Mutations in an antibody Fv modelled against a putative restriction endonuclease domain

The target is a putative restriction endonuclease domain-containing protein from Methylobacteriaceae.

Target sequence: MLPGGLCVPIDTQTAFEPDALVYCGERLAPDAITVPEPIIVIEVISPSTKQVDIGAKLLGYFRLPSLQHYLILDTERRTVIHHRRSTGDLIETRIAASGDLSLDPPGLTLAVASLFAEP

Starting heavy chain (HC) and light chain (LC), each numbered sequentially: VH: QVQLVQSGAEVKKPGSSVKVSCKASGGSISRSRIGWVRQAPGQGLEWVGSVIPFFGTTNYARKFQGRVTITADKSSNIAYMELTSLRFEDTAVYYCARLRKTYSPYPIYLKSYYMDVWGQGTTVTVSS VL: QSALTQPPSASGSPGQSVTISCTGTYNGNGKYPSISWYQQHAGKVPKLMIFEDSKRPSGVPDRFSGSKSGNTASLTVSGLQAEDEADYYCSSYVFLRKAIVFGGGTKLTVL

The predicted pose of the binder on its target:
Amino acid sequence: MLPGGLCVPIDTQTAFEPDALVYCGERLAPDAITVPEPIIVIEVISPSTKQVDIGAKLLGYFRLPSLQHYLILDTERRTVIHHRRSTGDLIETRIAASGDLSLDPPGLTLAVASLFAEP
Amino acid sequence: QVQLVQSGAEVKKPGSSVKVSCKASGGSISRSRIGWVRQAPGQGLEWVGSVIPFFGTTNYARKFQGRVTITADKSSNIAYMELTSLRFEDTAVYYCARLRKTYSPYPIYLKSYYMDVWGQGTTVTVSS
Amino acid sequence: QSALTQPPSASGSPGQSVTISCTGTYNGNGKYPSISWYQQHAGKVPKLMIFEDSKRPSGVPDRFSGSKSGNTASLTVSGLQAEDEADYYCSSYVFLRKAIVFGGGTKLTVL
Repeated sequence: MLPGGLCVPIDTQTAFEPDALVYCGERLAPDAITVPEPIIVIEVISPSTKQVDIGAKLLGYFRLPSLQHYLILDTERRTVIHHRRSTGDLIETRIAASGDLSLDPPGLTLAVASLFAEP
Repeated sequence: QVQLVQSGAEVKKPGSSVKVSCKASGGSISRSRIGWVRQAPGQGLEWVGSVIPFFGTTNYARKFQGRVTITADKSSNIAYMELTSLRFEDTAVYYCARLRKTYSPYPIYLKSYYMDVWGQGTTVTVSS
Repeated sequence: QSALTQPPSASGSPGQSVTISCTGTYNGNGKYPSISWYQQHAGKVPKLMIFEDSKRPSGVPDRFSGSKSGNTASLTVSGLQAEDEADYYCSSYVFLRKAIVFGGGTKLTVL
């Protein structure tokens, strides 16, 4: 794994570096390089990025008991692929180009349009 | 301490291509993101794109998508920026820079970057 | 599009303090990402002055300070000296584009 960013360790041999994350723990030390228990992970994909490991990331992130939401922001289609932890071993997936996403926990509502609004 | 040294000035005709090099010394840049920034005469700084030499991972500013290719030779510690189909508006000083990762403050950690080491710049002049 | 707006110029007399603003529009929650500031003397390469909103790299005098509140980041130069005359740029990162953005720059004149 590359140094110089926040990594989310999956197991002793696997870690990912998401584009954004949320966790509900104590503030990280200024020199922290890992976040072991995120609740939300966000990845951005575009036509210029390789998408080789989408399935591996889905499986990997949801091995973490803390992880509730994995969001994939598709800038080409301006859509969100929202994977959320459901009952049992199930992962519920919704694809949205408009409207709101409910992220509970932690109790956030995000407008899809606002995720893709340009300044 | 890492230093970035760029190739010399270039004079090019419209429609041609230019390839600028950025060699690091005093440390490896293989695992660092190397970015390219340009500045037209009398204008501000403009982002072009970046590469991580070890992985070959690139990101290009939308304005340059399709005309720019940013590469690296990790064994020689050199990054390159090639800009094709040159126009008069491409006349600028082109800088390379080493990007360092940072994150927005708790509780939402958004990945971000700043540039801690800059090359000396390469003047590219496009004229007929 | 640039989301970072700077005044085109600022000025002060030696010994005074000058503050340069960097204001942006941020969708959703009004937050700025981490802001950095660069100094560029005429004809010279940019130099990092502030990173992570308020931190100074080694070798940057402590009379340069940065802050951020709401949608506005600020660079303050106290004890203004003639050598501080330069262009100053704020910068951040747009994660949807995976691209750096710069403010338009502020020309600081020491009177």

All structures are computer models, and the effects on binding are predicted from them rather than measured.

The first mutant changes Y to R at HC position 109 and R to H at LC position 97. HC Y109 lies against target L6, L21, Y23 and L28 and pairs its backbone with L21, while LC R97 forms a salt bridge with target E118. After these mutations, the binder is predicted to hold the target more loosely than the starting design does. No reliable pose emerges. A charge may suit the hydrophobic patch poorly, but either mutation could be responsible.

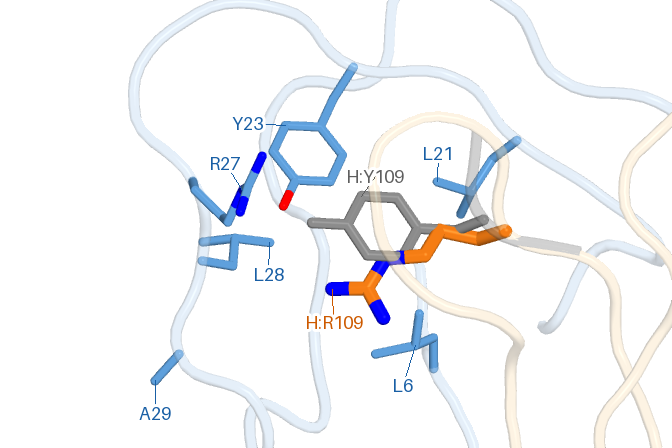
Y to R at HC position 109 near target L6, L21, Y23 and L28, with the old side chain gray, the new one orange and the target blue. In every panel, a dashed line is a polar contact in that particular model; the discussion ignores those that don't recur across predictions.

The next mutant changes F to W at HC position 55, which has no stable contact, and K to L at HC position 111, which forms salt bridges with target E17 and D19. If the binder takes on both, its engagement will likely be greatly impaired. The model cannot place it confidently. Losing the charge beside two acids is a plausible cause, although the tryptophan may contribute.

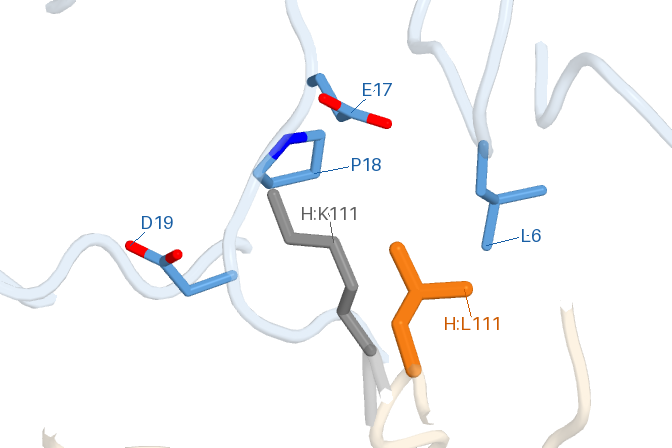
K to L at HC position 111 near target E17 and D19.

HC P107, in CDR-H3, only grazes target L21, V22 and Y23. Once P to G at this position is introduced, the Fv becomes a much tighter binder in the prediction. G107 hydrogen bonds with the backbone of target Y23, probably because glycine offers the flexibility and amide hydrogen that proline lacks. The pose shifts: HC R31 and R33 reach target G4, while the salt bridges from HC R62 to target E118 and HC K101 to target E17 disappear. The mutation is kept.

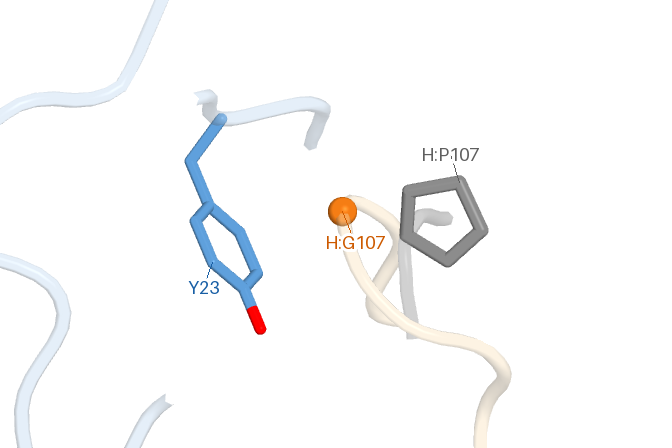
P to G at HC position 107 near target Y23.

K to R at HC position 101 is paired with L to M at HC position 110. The lysine touches target P3, G5 and L6, and the leucine rests on target A20. After these mutations, the binder is expected to hold on more tightly than the best design so far. M110 still rests on A20, whereas R101 adds contact with target L2 and hydrogen bonds to the backbone of G5 and A32. Arginine's extra donors may explain the gain, though neither mutation is tested alone. Both are carried forward.

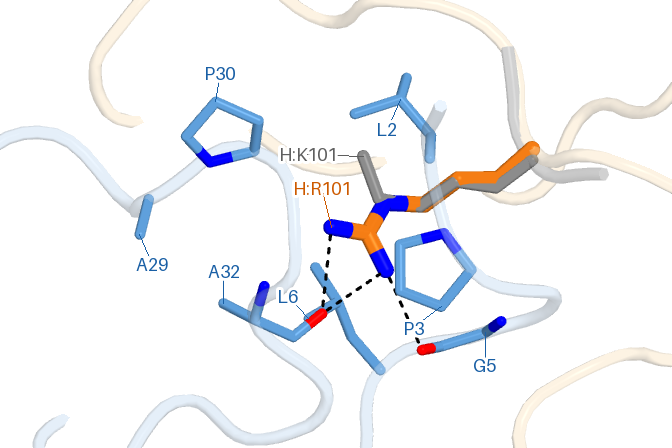
K to R at HC position 101 near target L2, P3, G5, L6 and A32.

Another mutant changes R to Y at HC position 101, where the arginine has just made these contacts. With this mutation, engagement will likely be severely impaired. The tyrosine makes only a hydrogen bond to the backbone of target P30, and the pose moves, separating HC R33 from target G4 and HC F55 from target I33. A rigid ring apparently cannot replace arginine's several bonds.

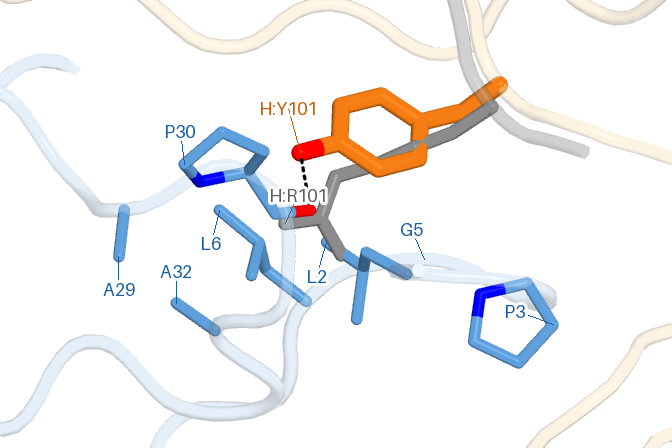
R to Y at HC position 101 near target P3, G5, P30 and A32.

LC Y26 just brushes target P119. Once Y to V at this position is introduced, the Fv is predicted to be neither a tighter nor a weaker binder. Valine sits against target E118 and P119, but contact with this chain end seems to add little. The tyrosine stays.

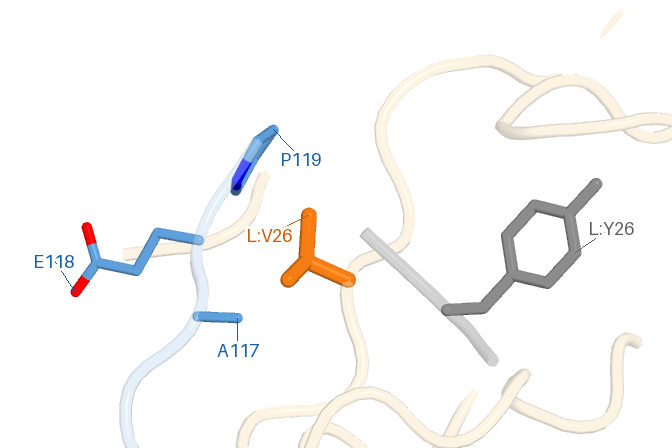
Y to V at LC position 26 near target E118 and P119.

HC K111 still pairs with target E17 and D19. After K to H at this position, the binder is expected to hold on far more loosely than the best design so far. No dependable pose is found. Histidine is shorter and mostly neutral, so this single mutation suggests that the acids need a long, positive partner.

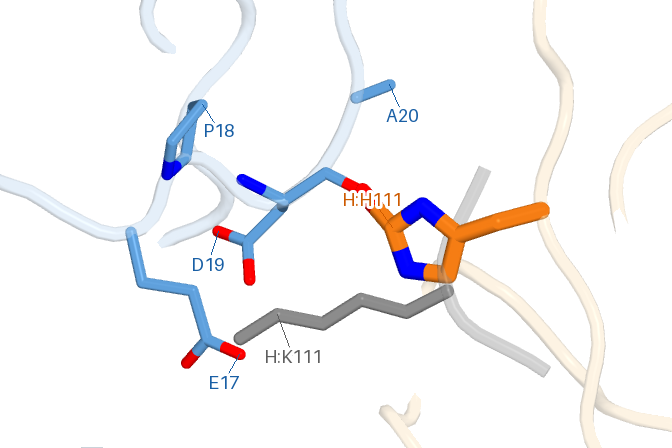
K to H at HC position 111 near target E17 and D19.

The same lysine changes in a mutant combining K to R at HC position 111 with T to S at HC position 57, whose threonine hydrogen bonds to target E17. If the binder takes on both, its engagement will likely be preserved. Serine keeps that bond, and arginine keeps both salt bridges while adding hydrogen bonds to the backbone of target E17 and P18. Conserving the hydroxyl and the charge seems sufficient. Neither mutation is adopted.

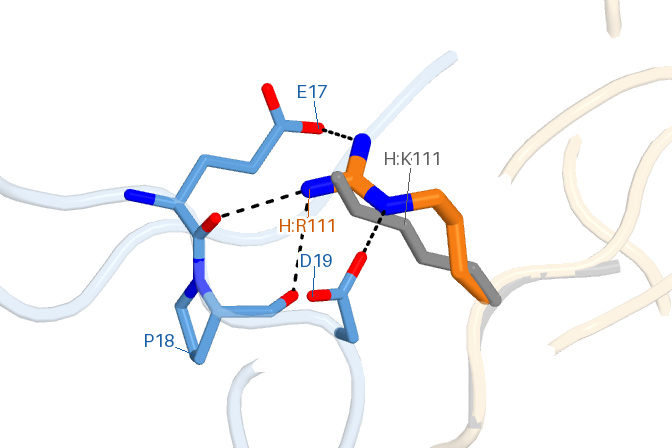
K to R at HC position 111 near target E17, P18 and D19.

G to S at HC position 107 comes with L to A at LC position 96. The glycine bonds to target Y23, and the leucine contacts target T75 and F116. Once both are introduced, the Fv becomes a much weaker binder in the model. The pose shifts, S107 loses Y23 and merely grazes target V22, and A96 retains only F116. Position 107 may lack room for a side chain, but the smaller LC residue could share the blame.

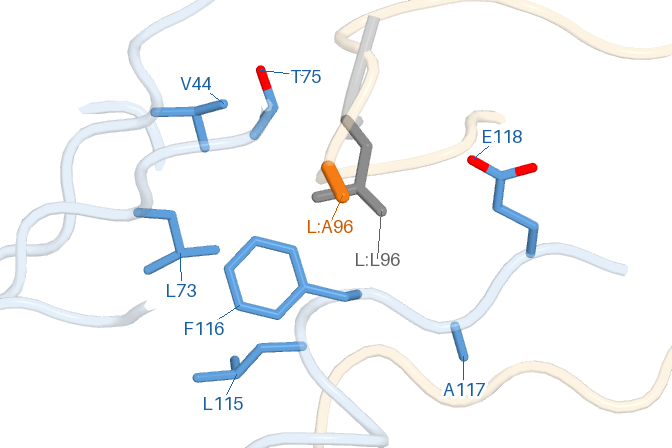
L to A at LC position 96 near target T75 and F116.

HC I52, in CDR-H2, makes only glancing contact with target G4, G5 and E17. After I to F at this position, the binder is predicted to hold on more tightly than the best design so far. The ring settles against target G4, G5, C7 and I33, probably covering a surface that the two glycines leave open and isoleucine cannot fill. The mutation is retained.

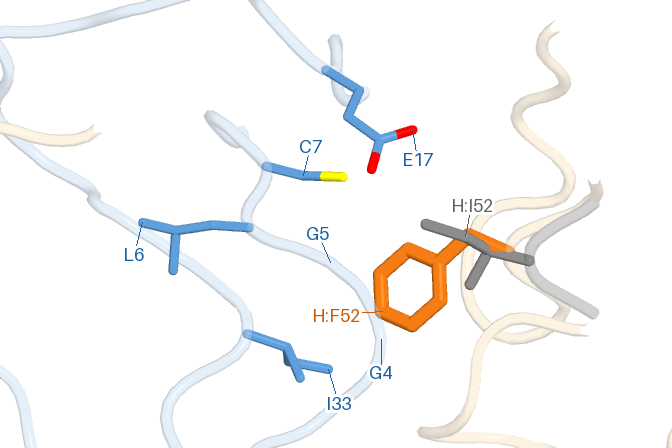
I to F at HC position 52 near target G4, G5, C7 and I33.

LC K98 forms a salt bridge with target D19 and a hydrogen bond to the backbone of V44. If the binder takes on K to Y at this position, its engagement will likely be unchanged. Tyrosine gives up both bonds but lies against target V44 and S46 and hydrogen bonds to T49, which may compensate. The lysine stays.

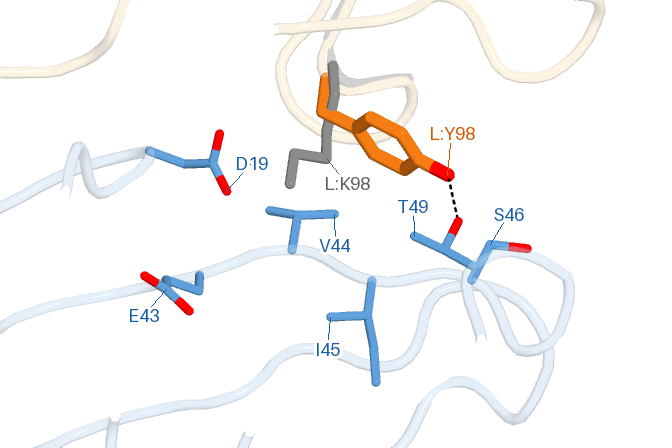
K to Y at LC position 98 near target D19, V44, S46 and T49.

The next mutant combines F to N at HC position 55 with R to P at HC position 101. The phenylalanine now covers target C7, A15, I33 and T34, and the arginine bonds to the backbone of target P3, G5 and A32. With both introduced, the Fv becomes a weaker binder in the prediction. N55 has no lasting contact, and P101 touches only P3. Lost packing and lost hydrogen bonds could each account for this.

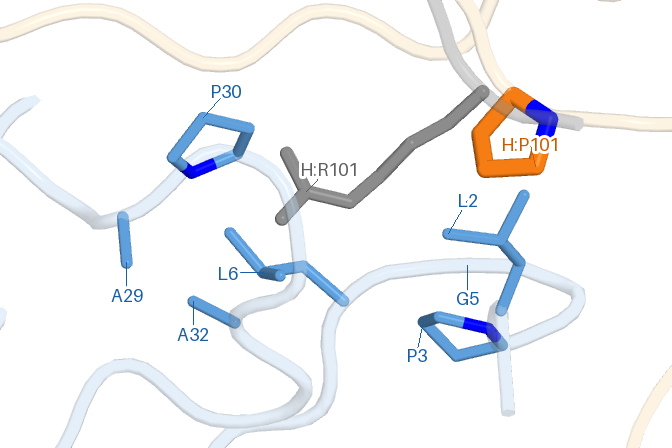
R to P at HC position 101 near target P3, G5 and A32.

At LC position 98, K to R replaces the lysine that bonds to target D19 and V44. Afterwards, the binder is expected to hold on about as tightly as the best design so far. Arginine keeps the salt bridge and the packing but loses the hydrogen bond to V44, which appears dispensable. The mutation is not adopted.

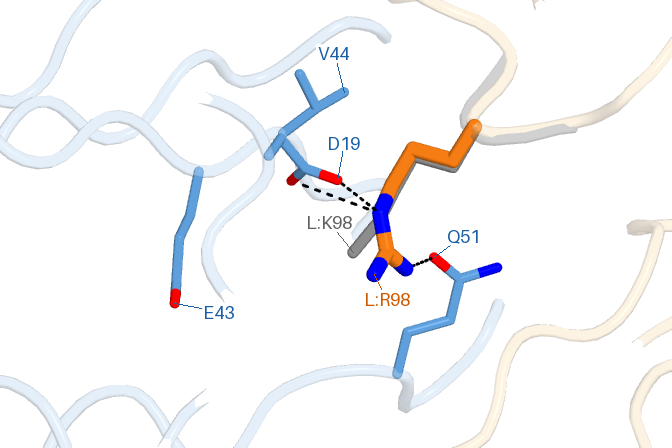
K to R at LC position 98 near target D19 and V44.

HC R31 contacts target I33 and hydrogen bonds to the backbone of G4 and D31. If the binder takes on R to L at this position, its engagement will likely be maintained. Leucine loses only the D31 bond, suggesting that backbone and packing matter more here than charge. The arginine stays.

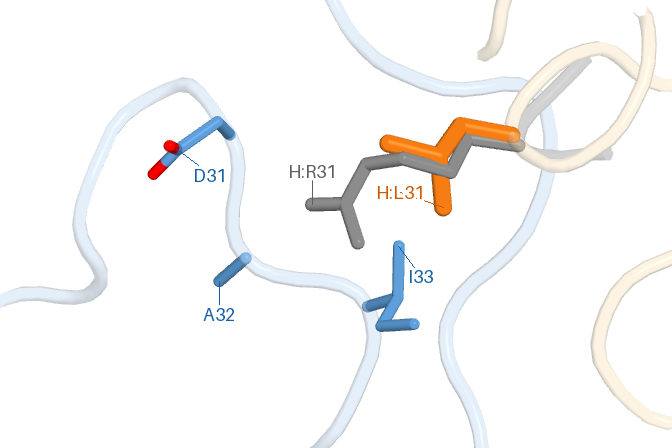
R to L at HC position 31 near target D31 and I33.

The best design overall carries four HC mutations: I to F at position 52, K to R at 101, P to G at 107 and L to M at 110. It has a confidently modelled interface and is predicted to bind far more tightly than the starting design.

Final sequences: VH: QVQLVQSGAEVKKPGSSVKVSCKASGGSISRSRIGWVRQAPGQGLEWVGSVFPFFGTTNYARKFQGRVTITADKSSNIAYMELTSLRFEDTAVYYCARLRRTYSPYGIYMKSYYMDVWGQGTTVTVSS VL: QSALTQPPSASGSPGQSVTISCTGTYNGNGKYPSISWYQQHAGKVPKLMIFEDSKRPSGVPDRFSGSKSGNTASLTVSGLQAEDEADYYCSSYVFLRKAIVFGGGTKLTVL

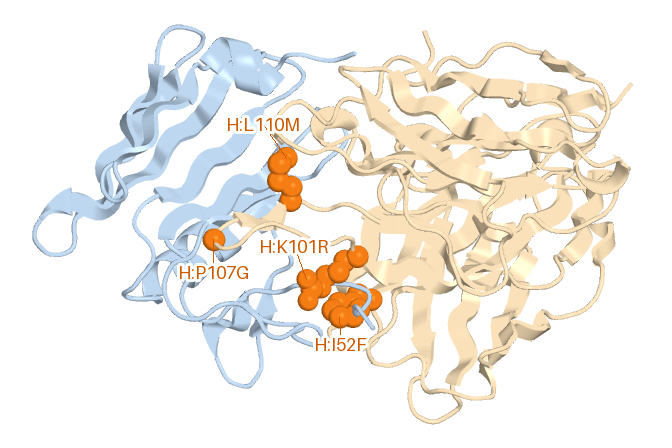
The final complex, with the target pale blue, the binder pale orange and the mutated side chains as orange spheres.

Against this target, the predictions favor a CDR-H3 that pairs its backbone with target D19, L21 and Y23 through HC positions 111, 109 and 107. They favor glycine at 107, lysine or arginine at 111 facing target E17 and D19, and arginine at 101 to bond with the backbone of target G5 and A32. Phenylalanine at HC 52 suits the surface around target G4, G5, C7 and I33. HC F55, HC Y109 and LC L96 are probably worth keeping, though the evidence comes only from paired mutations. HC 31, LC 26 and LC 98 tolerate the alternatives tried. The predictions argue against proline or probably serine at HC 107, tyrosine or probably proline at HC 101, and losing the positive charge at HC 111.